Biochemist: The target is a Shewanella STAS domain-containing protein. Its site mixes exposed aromatic and aliphatic side chains with charged ones, so a binder must bury the greasy surface without stranding a charge away from water. We start from a 64-residue helical minibinder.

Target: MAQFRNDDGYCYLTGRLAHSDVITLWPSREQLISADTQCIDCSGLDYIDSAGVAMLAQLVVKHQCAQLTFKMLPLQTQKLIDLYDLQAFFPEEAQ

Starting binder: MSLRERWIILYKDFKNAIKESGASESDDDGYQLAEMFKNVAKKSPDEKEFKKDKKEFIKKLKSN

Co-folded model of the target and the binder:
Amino acid sequence: MAQFRNDDGYCYLTGRLAHSDVITLWPSREQLISADTQCIDCSGLDYIDSAGVAMLAQLVVKHQCAQLTFKMLPLQTQKLIDLYDLQAFFPEEAQ
Amino acid sequence: MSLRERWIILYKDFKNAIKESGASESDDDGYQLAEMFKNVAKKSPDEKEFKKDKKEFIKKLKSN
Repeated sequence: MAQFRNDDGYCYLTGRLAHSDVITLWPSREQLISADTQCIDCSGLDYIDSAGVAMLAQLVVKHQCAQLTFKMLPLQTQKLIDLYDLQAFFPEEAQ
Repeated sequence: MSLRERWIILYKDFKNAIKESGASESDDDGYQLAEMFKNVAKKSPDEKEFKKDKKEFIKKLKSN
């Protein structure tokens, strides 16, 4: 199951975010990413499916303090985002 | 498979996960997002109009 670790404007997303993990995490979704977060680091994201991509899009839409950016999106995650043409929800961090 | 069809699959999978998590259909904002994906995909008459509708949908979400 995916873990969200918040540290000084970054949220480190690690593990697996698939359909079953979305089921488990959905009730606490508002506490996963801290309000001061500006970037989600995905270097430790091992697996994601369509439900996981949709959940991340929801978190982006609801994040009020700043527009979230993404860093180190795994190739498979990028391909899945491209497959759904959802790149607008997943802007990359500058640099 | 067309992008429209992929959005319908995404909508169904996302909605099912939210439902199985125990979220109330009347009060959960995840159902609102899922419904918006469905509406954009199902109301568009063809792939060209769907891509136009998708662009407008994303623009509205990012504007507030």

Structural biologist: Every structure and binding verdict here comes from prediction, not measurement.

Biochemist: The binder's Trp7 packs against target Tyr84 and Leu86 and hydrogen-bonds to the Tyr84 backbone; its Asp29 pairs with target Arg29 and Lys62. How would binding shift with W7R+D29V?

Structural biologist: It would likely weaken sharply. No reliable complex emerges. Losing either the aromatic packing or the salt bridges could be responsible.

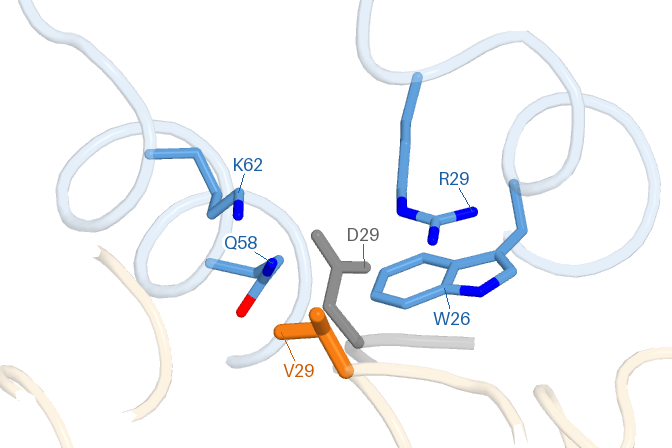
D29V near target Trp26, Arg29, Gln58 and Lys62, with the old side chain gray, the new orange and target residues blue. In every panel, a dashed line is a polar contact in that particular model; the discussion ignores those that don't recur across predictions.

Biochemist: Ser21, in the binder's first helix, touches target Ile23 and Trp26. Lys62, in its third, only grazes Gln67 and Ala88. Does S21I+K62L help or harm?

Structural biologist: It is predicted to help greatly, and becomes the best design so far. Ile21 adds target Pro27, while Leu62 settles against Ala88 and Phe89. Both plausibly bury more nonpolar surface, though the credit cannot be divided.

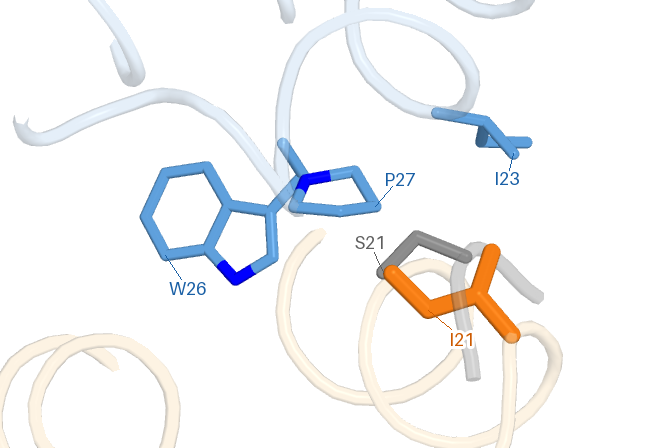
S21I beside target Ile23, Trp26 and Pro27.

Biochemist: Building on that, rate D28N+F37L. The binder's loop residue Asp28 hydrogen-bonds to target Trp26 and pairs with Arg29; its Phe37 rests on Phe89.

Structural biologist: Harmful, most likely. Neutral Asn28 forfeits the salt bridge and hardly reaches Trp26, and the smaller Leu37 holds no consistent contact. Either loss could matter.

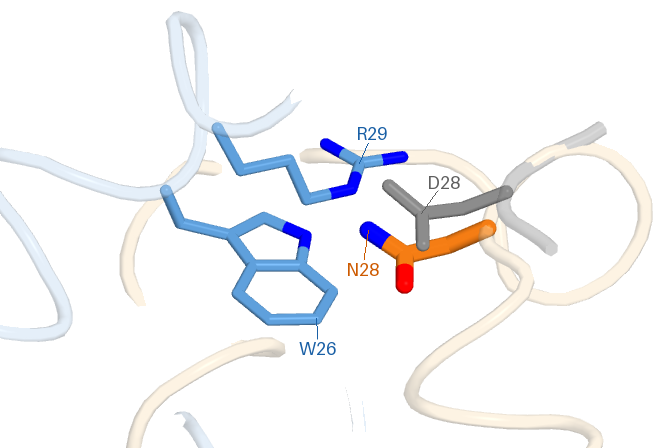
D28N with target Trp26 and Arg29.

Biochemist: Leu33, in the binder's second helix, touches target Gln58 and Val61, and its Lys54 forms a salt bridge with Asp85. Is L33M+K54Q a gain, a loss or neutral?

Structural biologist: A large predicted loss. Met33 adds target Ala57, and Gln54 trades the salt bridge for a hydrogen bond to the Tyr84 backbone. Binder Phe14 and Gly30 both lose Gln58, so methionine may disturb the local fit.

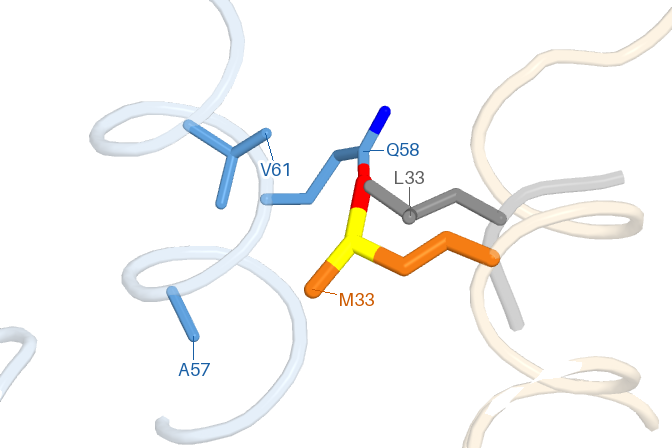
L33M among target Ala57, Gln58 and Val61.

Biochemist: The binder's Leu10 lies against target Ser50, Ala54 and Tyr84, and its Gly30 backbone hydrogen-bonds to Gln58. How does L10F+G30A change affinity?

Structural biologist: It probably lowers it greatly. The docking becomes uncertain. A methyl at position 30 might crowd the approach to Gln58, but the phenylalanine could equally be responsible.

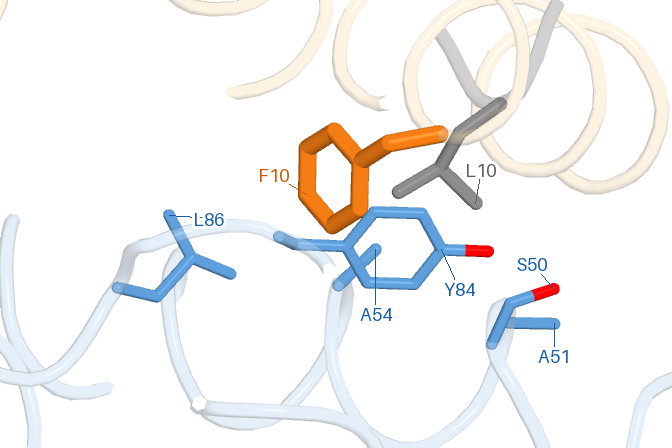
L10F with target Ser50, Ala51, Ala54, Tyr84 and Leu86.

Biochemist: Binder Gly30 and Leu33 both meet target Gln58. How would binding shift with G30Y+L33N?

Structural biologist: It would likely weaken severely, with no dependable binding mode. Tyrosine adds bulk where there was no side chain, and asparagine puts a polar group by target Val61. Both seem poor fits.

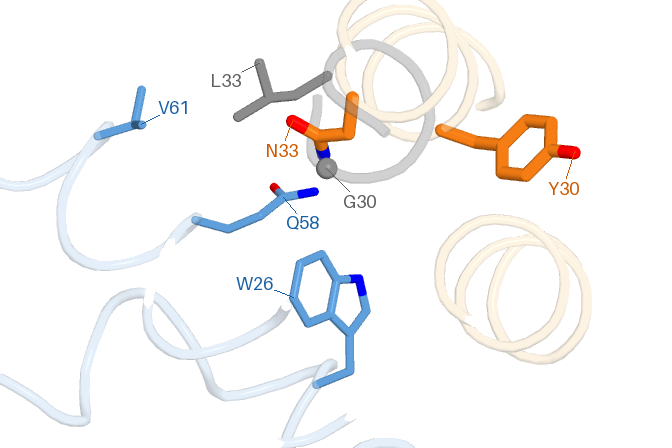
G30Y+L33N overlaid on the earlier pose, with target Trp26, Gln58 and Val61.

Biochemist: Binder Phe37 touches target Phe89, and Lys54 pairs with Asp85. Tell me plainly, does F37L+K54N help or harm?

Structural biologist: It harms badly, by prediction, and the binder has no clear placement. Leu37 again accompanies a decline, suggesting the ring matters, although the short Asn54 may also miss Asp85.

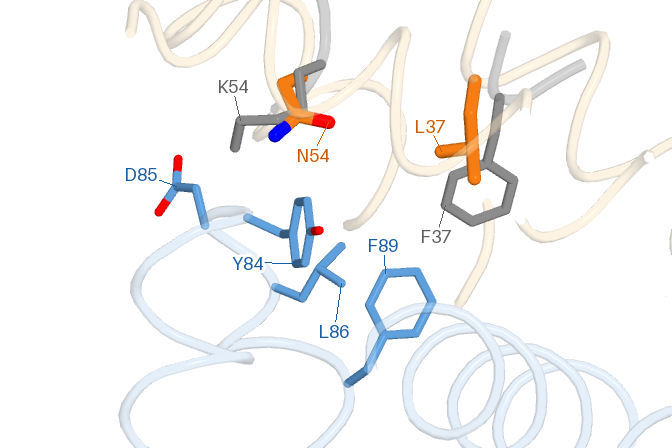
F37L+K54N near target Tyr84, Asp85, Leu86 and Phe89.

Biochemist: Rate I21R+L33Y. Binder Ile21 covers target Ile23, Trp26 and Pro27, while Leu33 meets Gln58 and Val61.

Structural biologist: Very harmful, most likely. Arg21 keeps only Pro27. Tyr33 hydrogen-bonds to the Gln58 backbone but leaves Val61, and binder Phe14 and Gly30 again lose Gln58. The new bond apparently cannot repay the lost packing.

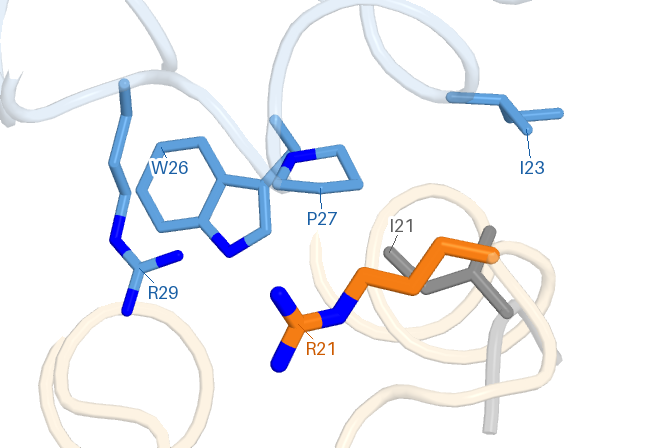
I21R near target Ile23, Trp26, Pro27 and Arg29.

Biochemist: The binder's Phe14 nestles among target Val22, Trp26, Ala54, Met55 and Gln58, and its Asp28 engages Trp26 and Arg29. Gain, loss or neutral for F14H+D28Q?

Structural biologist: A heavy predicted loss, with no convincing complex. Histidine is probably too polar for that largely greasy hollow, and glutamine cannot form the salt bridge.

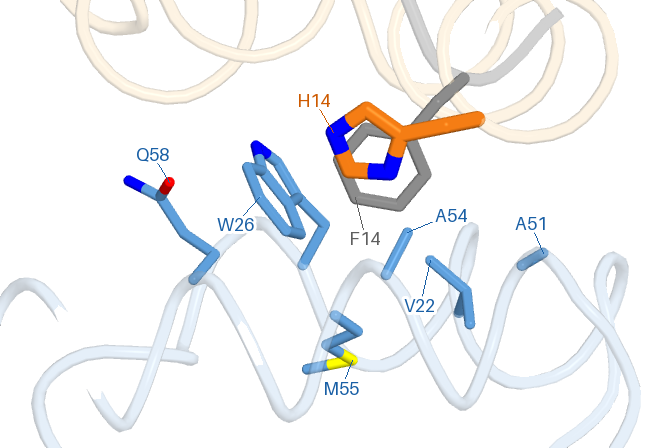
F14H amid target Val22, Trp26, Ala51, Ala54, Met55 and Gln58.

Biochemist: Binder Trp7 touches target Leu86 and bonds to the Tyr84 backbone; Leu10 packs on Tyr84 too. What does W7F+L10F do to affinity?

Structural biologist: It probably lowers it steeply, and the placement is unresolved. Phenylalanine lacks the indole NH, the likely hydrogen-bond donor, but this trial cannot separate that from the effect of Phe10.

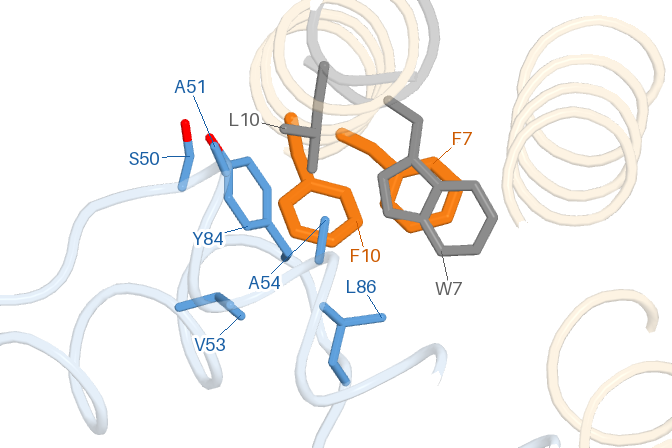
W7F+L10F with target Ser50, Ala51, Val53, Ala54, Tyr84 and Leu86.

Biochemist: The binder's Arg6 packs against target Leu83 and Tyr84 and hydrogen-bonds to the Leu83 backbone. Its Ala17 touches Ile23. How would binding shift with R6K+A17W?

Structural biologist: It would likely weaken. Lys6 keeps the packing but loses the hydrogen bond. Trp17 leaves Ile23 for target Ala51 and His19, bonding to the latter. Arginine's reach may matter more than those additions.

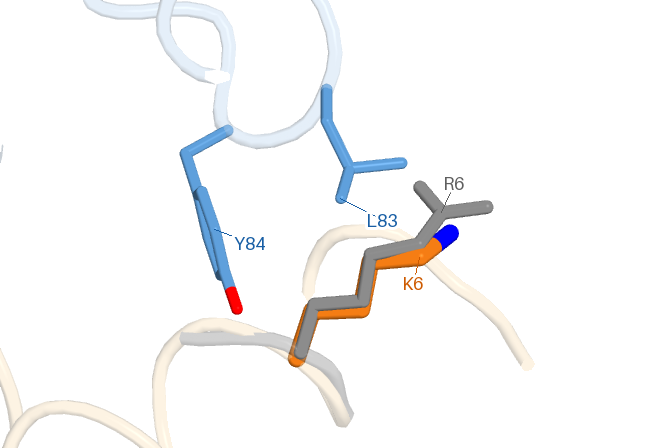
R6K beside target Leu83 and Tyr84.

Biochemist: Binder Asp28 holds target Trp26 and Arg29, while Ala34 just brushes Gln58. Does D28V+A34H help or harm?

Structural biologist: The prediction is serious harm, without a trustworthy pose. Every replacement of Asp28 so far accompanies a decline, which points to its carboxylate, though His34 might also crowd Gln58.

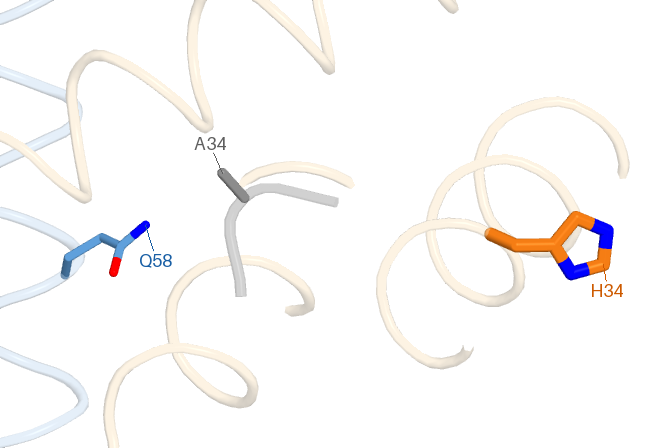
A34H overlaid on the earlier pose, with target Gln58.

Biochemist: Rate A17Y+L33I, where binder Ala17 touches target Ile23, and Leu33 touches Gln58 and Val61.

Structural biologist: Strongly harmful, most likely. No settled interface appears. Isoleucine branches nearer the backbone and may fit poorly where leucine sits, but the tyrosine's share is unclear from this trial.

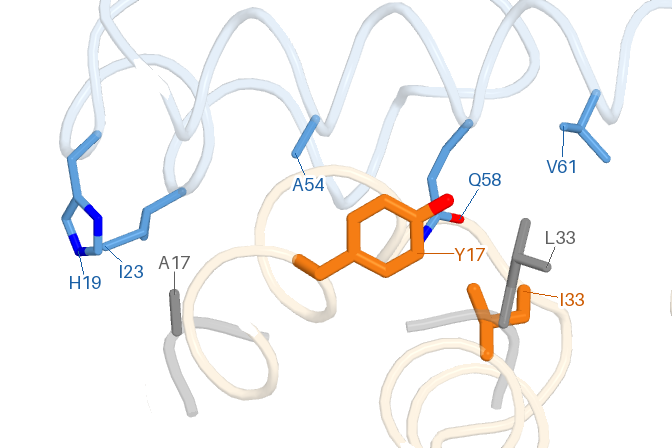
A17Y+L33I overlaid on the earlier pose, with target His19, Ile23, Ala54, Gln58 and Val61.

Biochemist: Binder Phe14 fills the hollow by target Trp26 and Met55, and Ile58 leans on Phe89. How would you label F14E+I58H?

Structural biologist: A major predicted loss, with no credible docking. Burying a carboxylate in that hollow should be costly, although His58 may contribute.

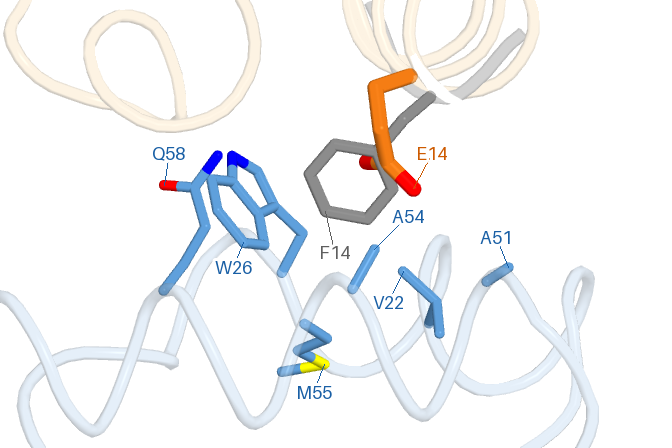
F14E overlaid on the earlier pose, with target Val22, Trp26, Ala51, Ala54, Met55 and Gln58.

Biochemist: Binder Leu10 contacts target Ser50, Ala54 and Tyr84, and Ile58 contacts Phe89. How does L10Y+I58E change affinity?

Structural biologist: It probably leaves it about unchanged, so the best design so far stands. Tyr10 adds target Leu86 and hydrogen-bonds to the Ser50 and Ala54 backbone; Glu58 packs against Ala88 and Phe89. A ring can therefore fit at position 10, perhaps helped by a hydroxyl that phenylalanine lacks.

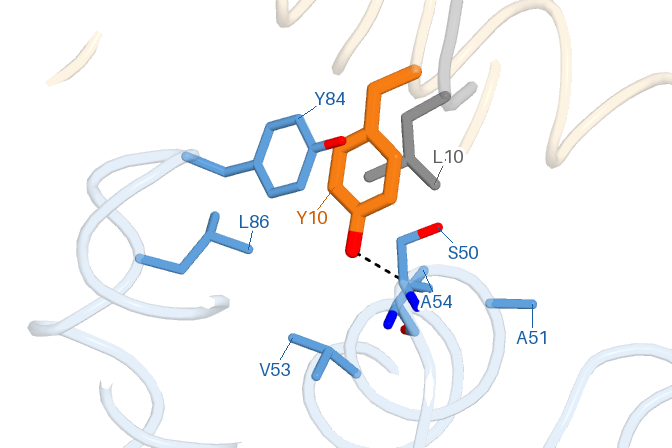
L10Y with target Ser50, Ala51, Val53, Ala54, Tyr84 and Leu86.

Biochemist: Binder Ile21 sits on target Ile23, Trp26 and Pro27, and Lys54 pairs with Asp85. How would binding shift with I21S+K54Q?

Structural biologist: It would probably strengthen, making this the best design so far. Ser21 keeps the same neighbors, and Gln54 touches Asp85 without a salt bridge. Binder Trp7 gains packing on Tyr84, Tyr11 on Ala54 and Glu20 on Ile23, so the first helix may seat better. In hindsight, Leu62 probably drove the earlier gain, and Met33 the loss seen with L33M+K54Q.

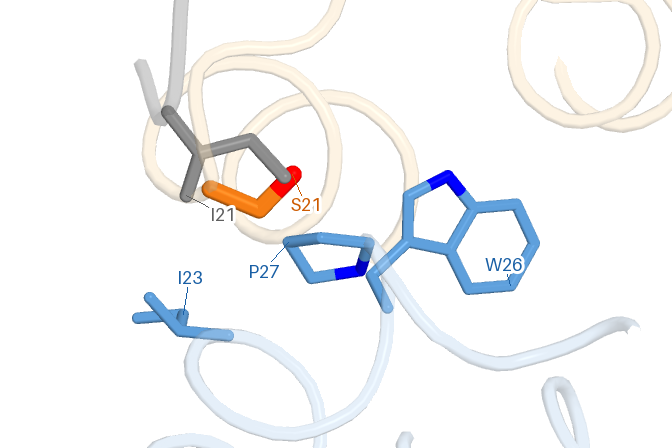
I21S beside target Ile23, Trp26 and Pro27.

Biochemist: In that design, binder Leu3 packs against target Tyr84 and Asp85, and Ala23, in the loop, skims Trp26. Does L3F+A23G help or harm?

Structural biologist: It is expected to harm considerably. Neither new residue keeps a stable contact, and binder Leu10 and Tyr11 lose target Ala54. The ring may unseat the helix, or glycine may loosen the loop.

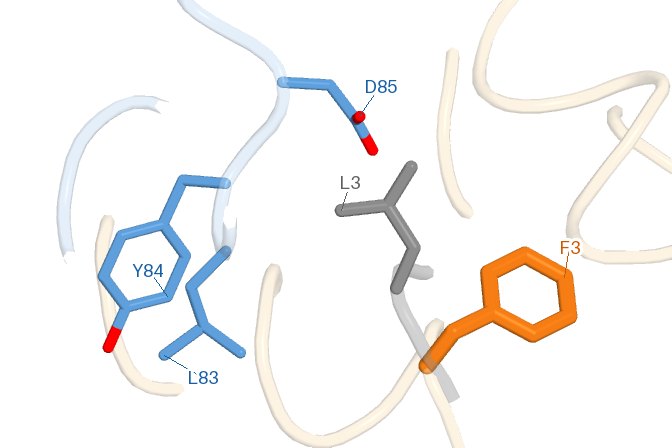
L3F near target Leu83, Tyr84 and Asp85.

Biochemist: Binder Ala17 now only grazes target His19, Val22 and Ile23, while Ile58 touches Phe89. Rate A17Y+I58L.

Structural biologist: Neutral, most likely, and it is not kept. Tyr17 packs against His19, Ile23 and Ala51, and Leu58 retains Phe89. The contacts don't explain why extra packing brings no gain. Tolerance of Tyr17 does cast suspicion on Ile33 in A17Y+L33I.

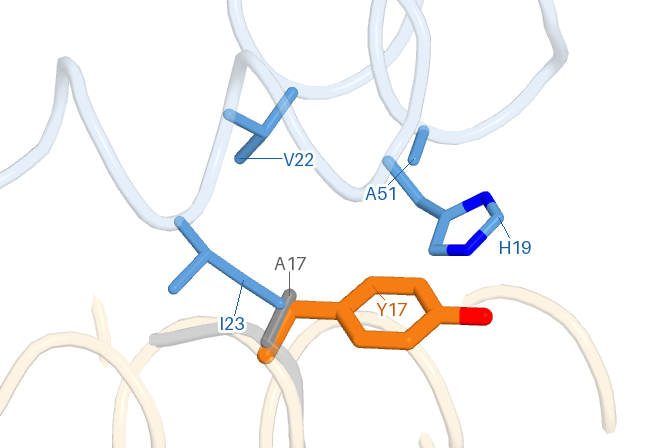
A17Y with target His19, Val22, Ile23 and Ala51.

Biochemist: Which design comes out best overall?

Structural biologist: The one carrying K54Q+K62L, with Ser21 restored. It is predicted to bind far better than the start, through a confidently modelled interface.

Final binder: MSLRERWIILYKDFKNAIKESGASESDDDGYQLAEMFKNVAKKSPDEKEFKKDQKEFIKKLLSN

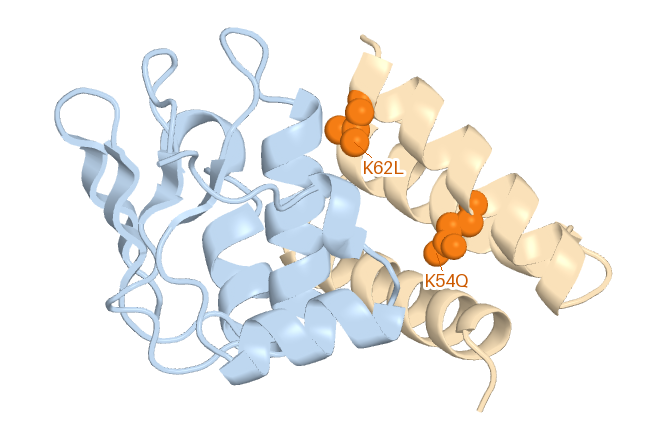
The final complex, target pale blue and binder pale orange, with side chains that differ from the start as orange spheres.

Biochemist: So what does this target want from a binder?

Structural biologist: Substitutions came in pairs, so single positions are inferences. The predictions favor a first helix with Phe14 in the hollow by target Trp26 and Met55, and Leu3, Arg6, Trp7 and Leu10 around target Tyr84, with the arginine and tryptophan bonding to target backbone. They favor acidic binder residues at 28 and 29 facing target Arg29, Gly30 and Leu33 against Gln58, and Phe37 and Leu62 on Phe89. Serine suffices at binder position 21 and neutral glutamine at 54, while 17 and 58 look more permissive.

They disfavor polar or charged groups at 14, removing the charge at 28, adding a side chain at 30, and reshaping Leu33, even conservatively. Extra bulk or a new hydrogen bond seems to earn little if it displaces existing packing.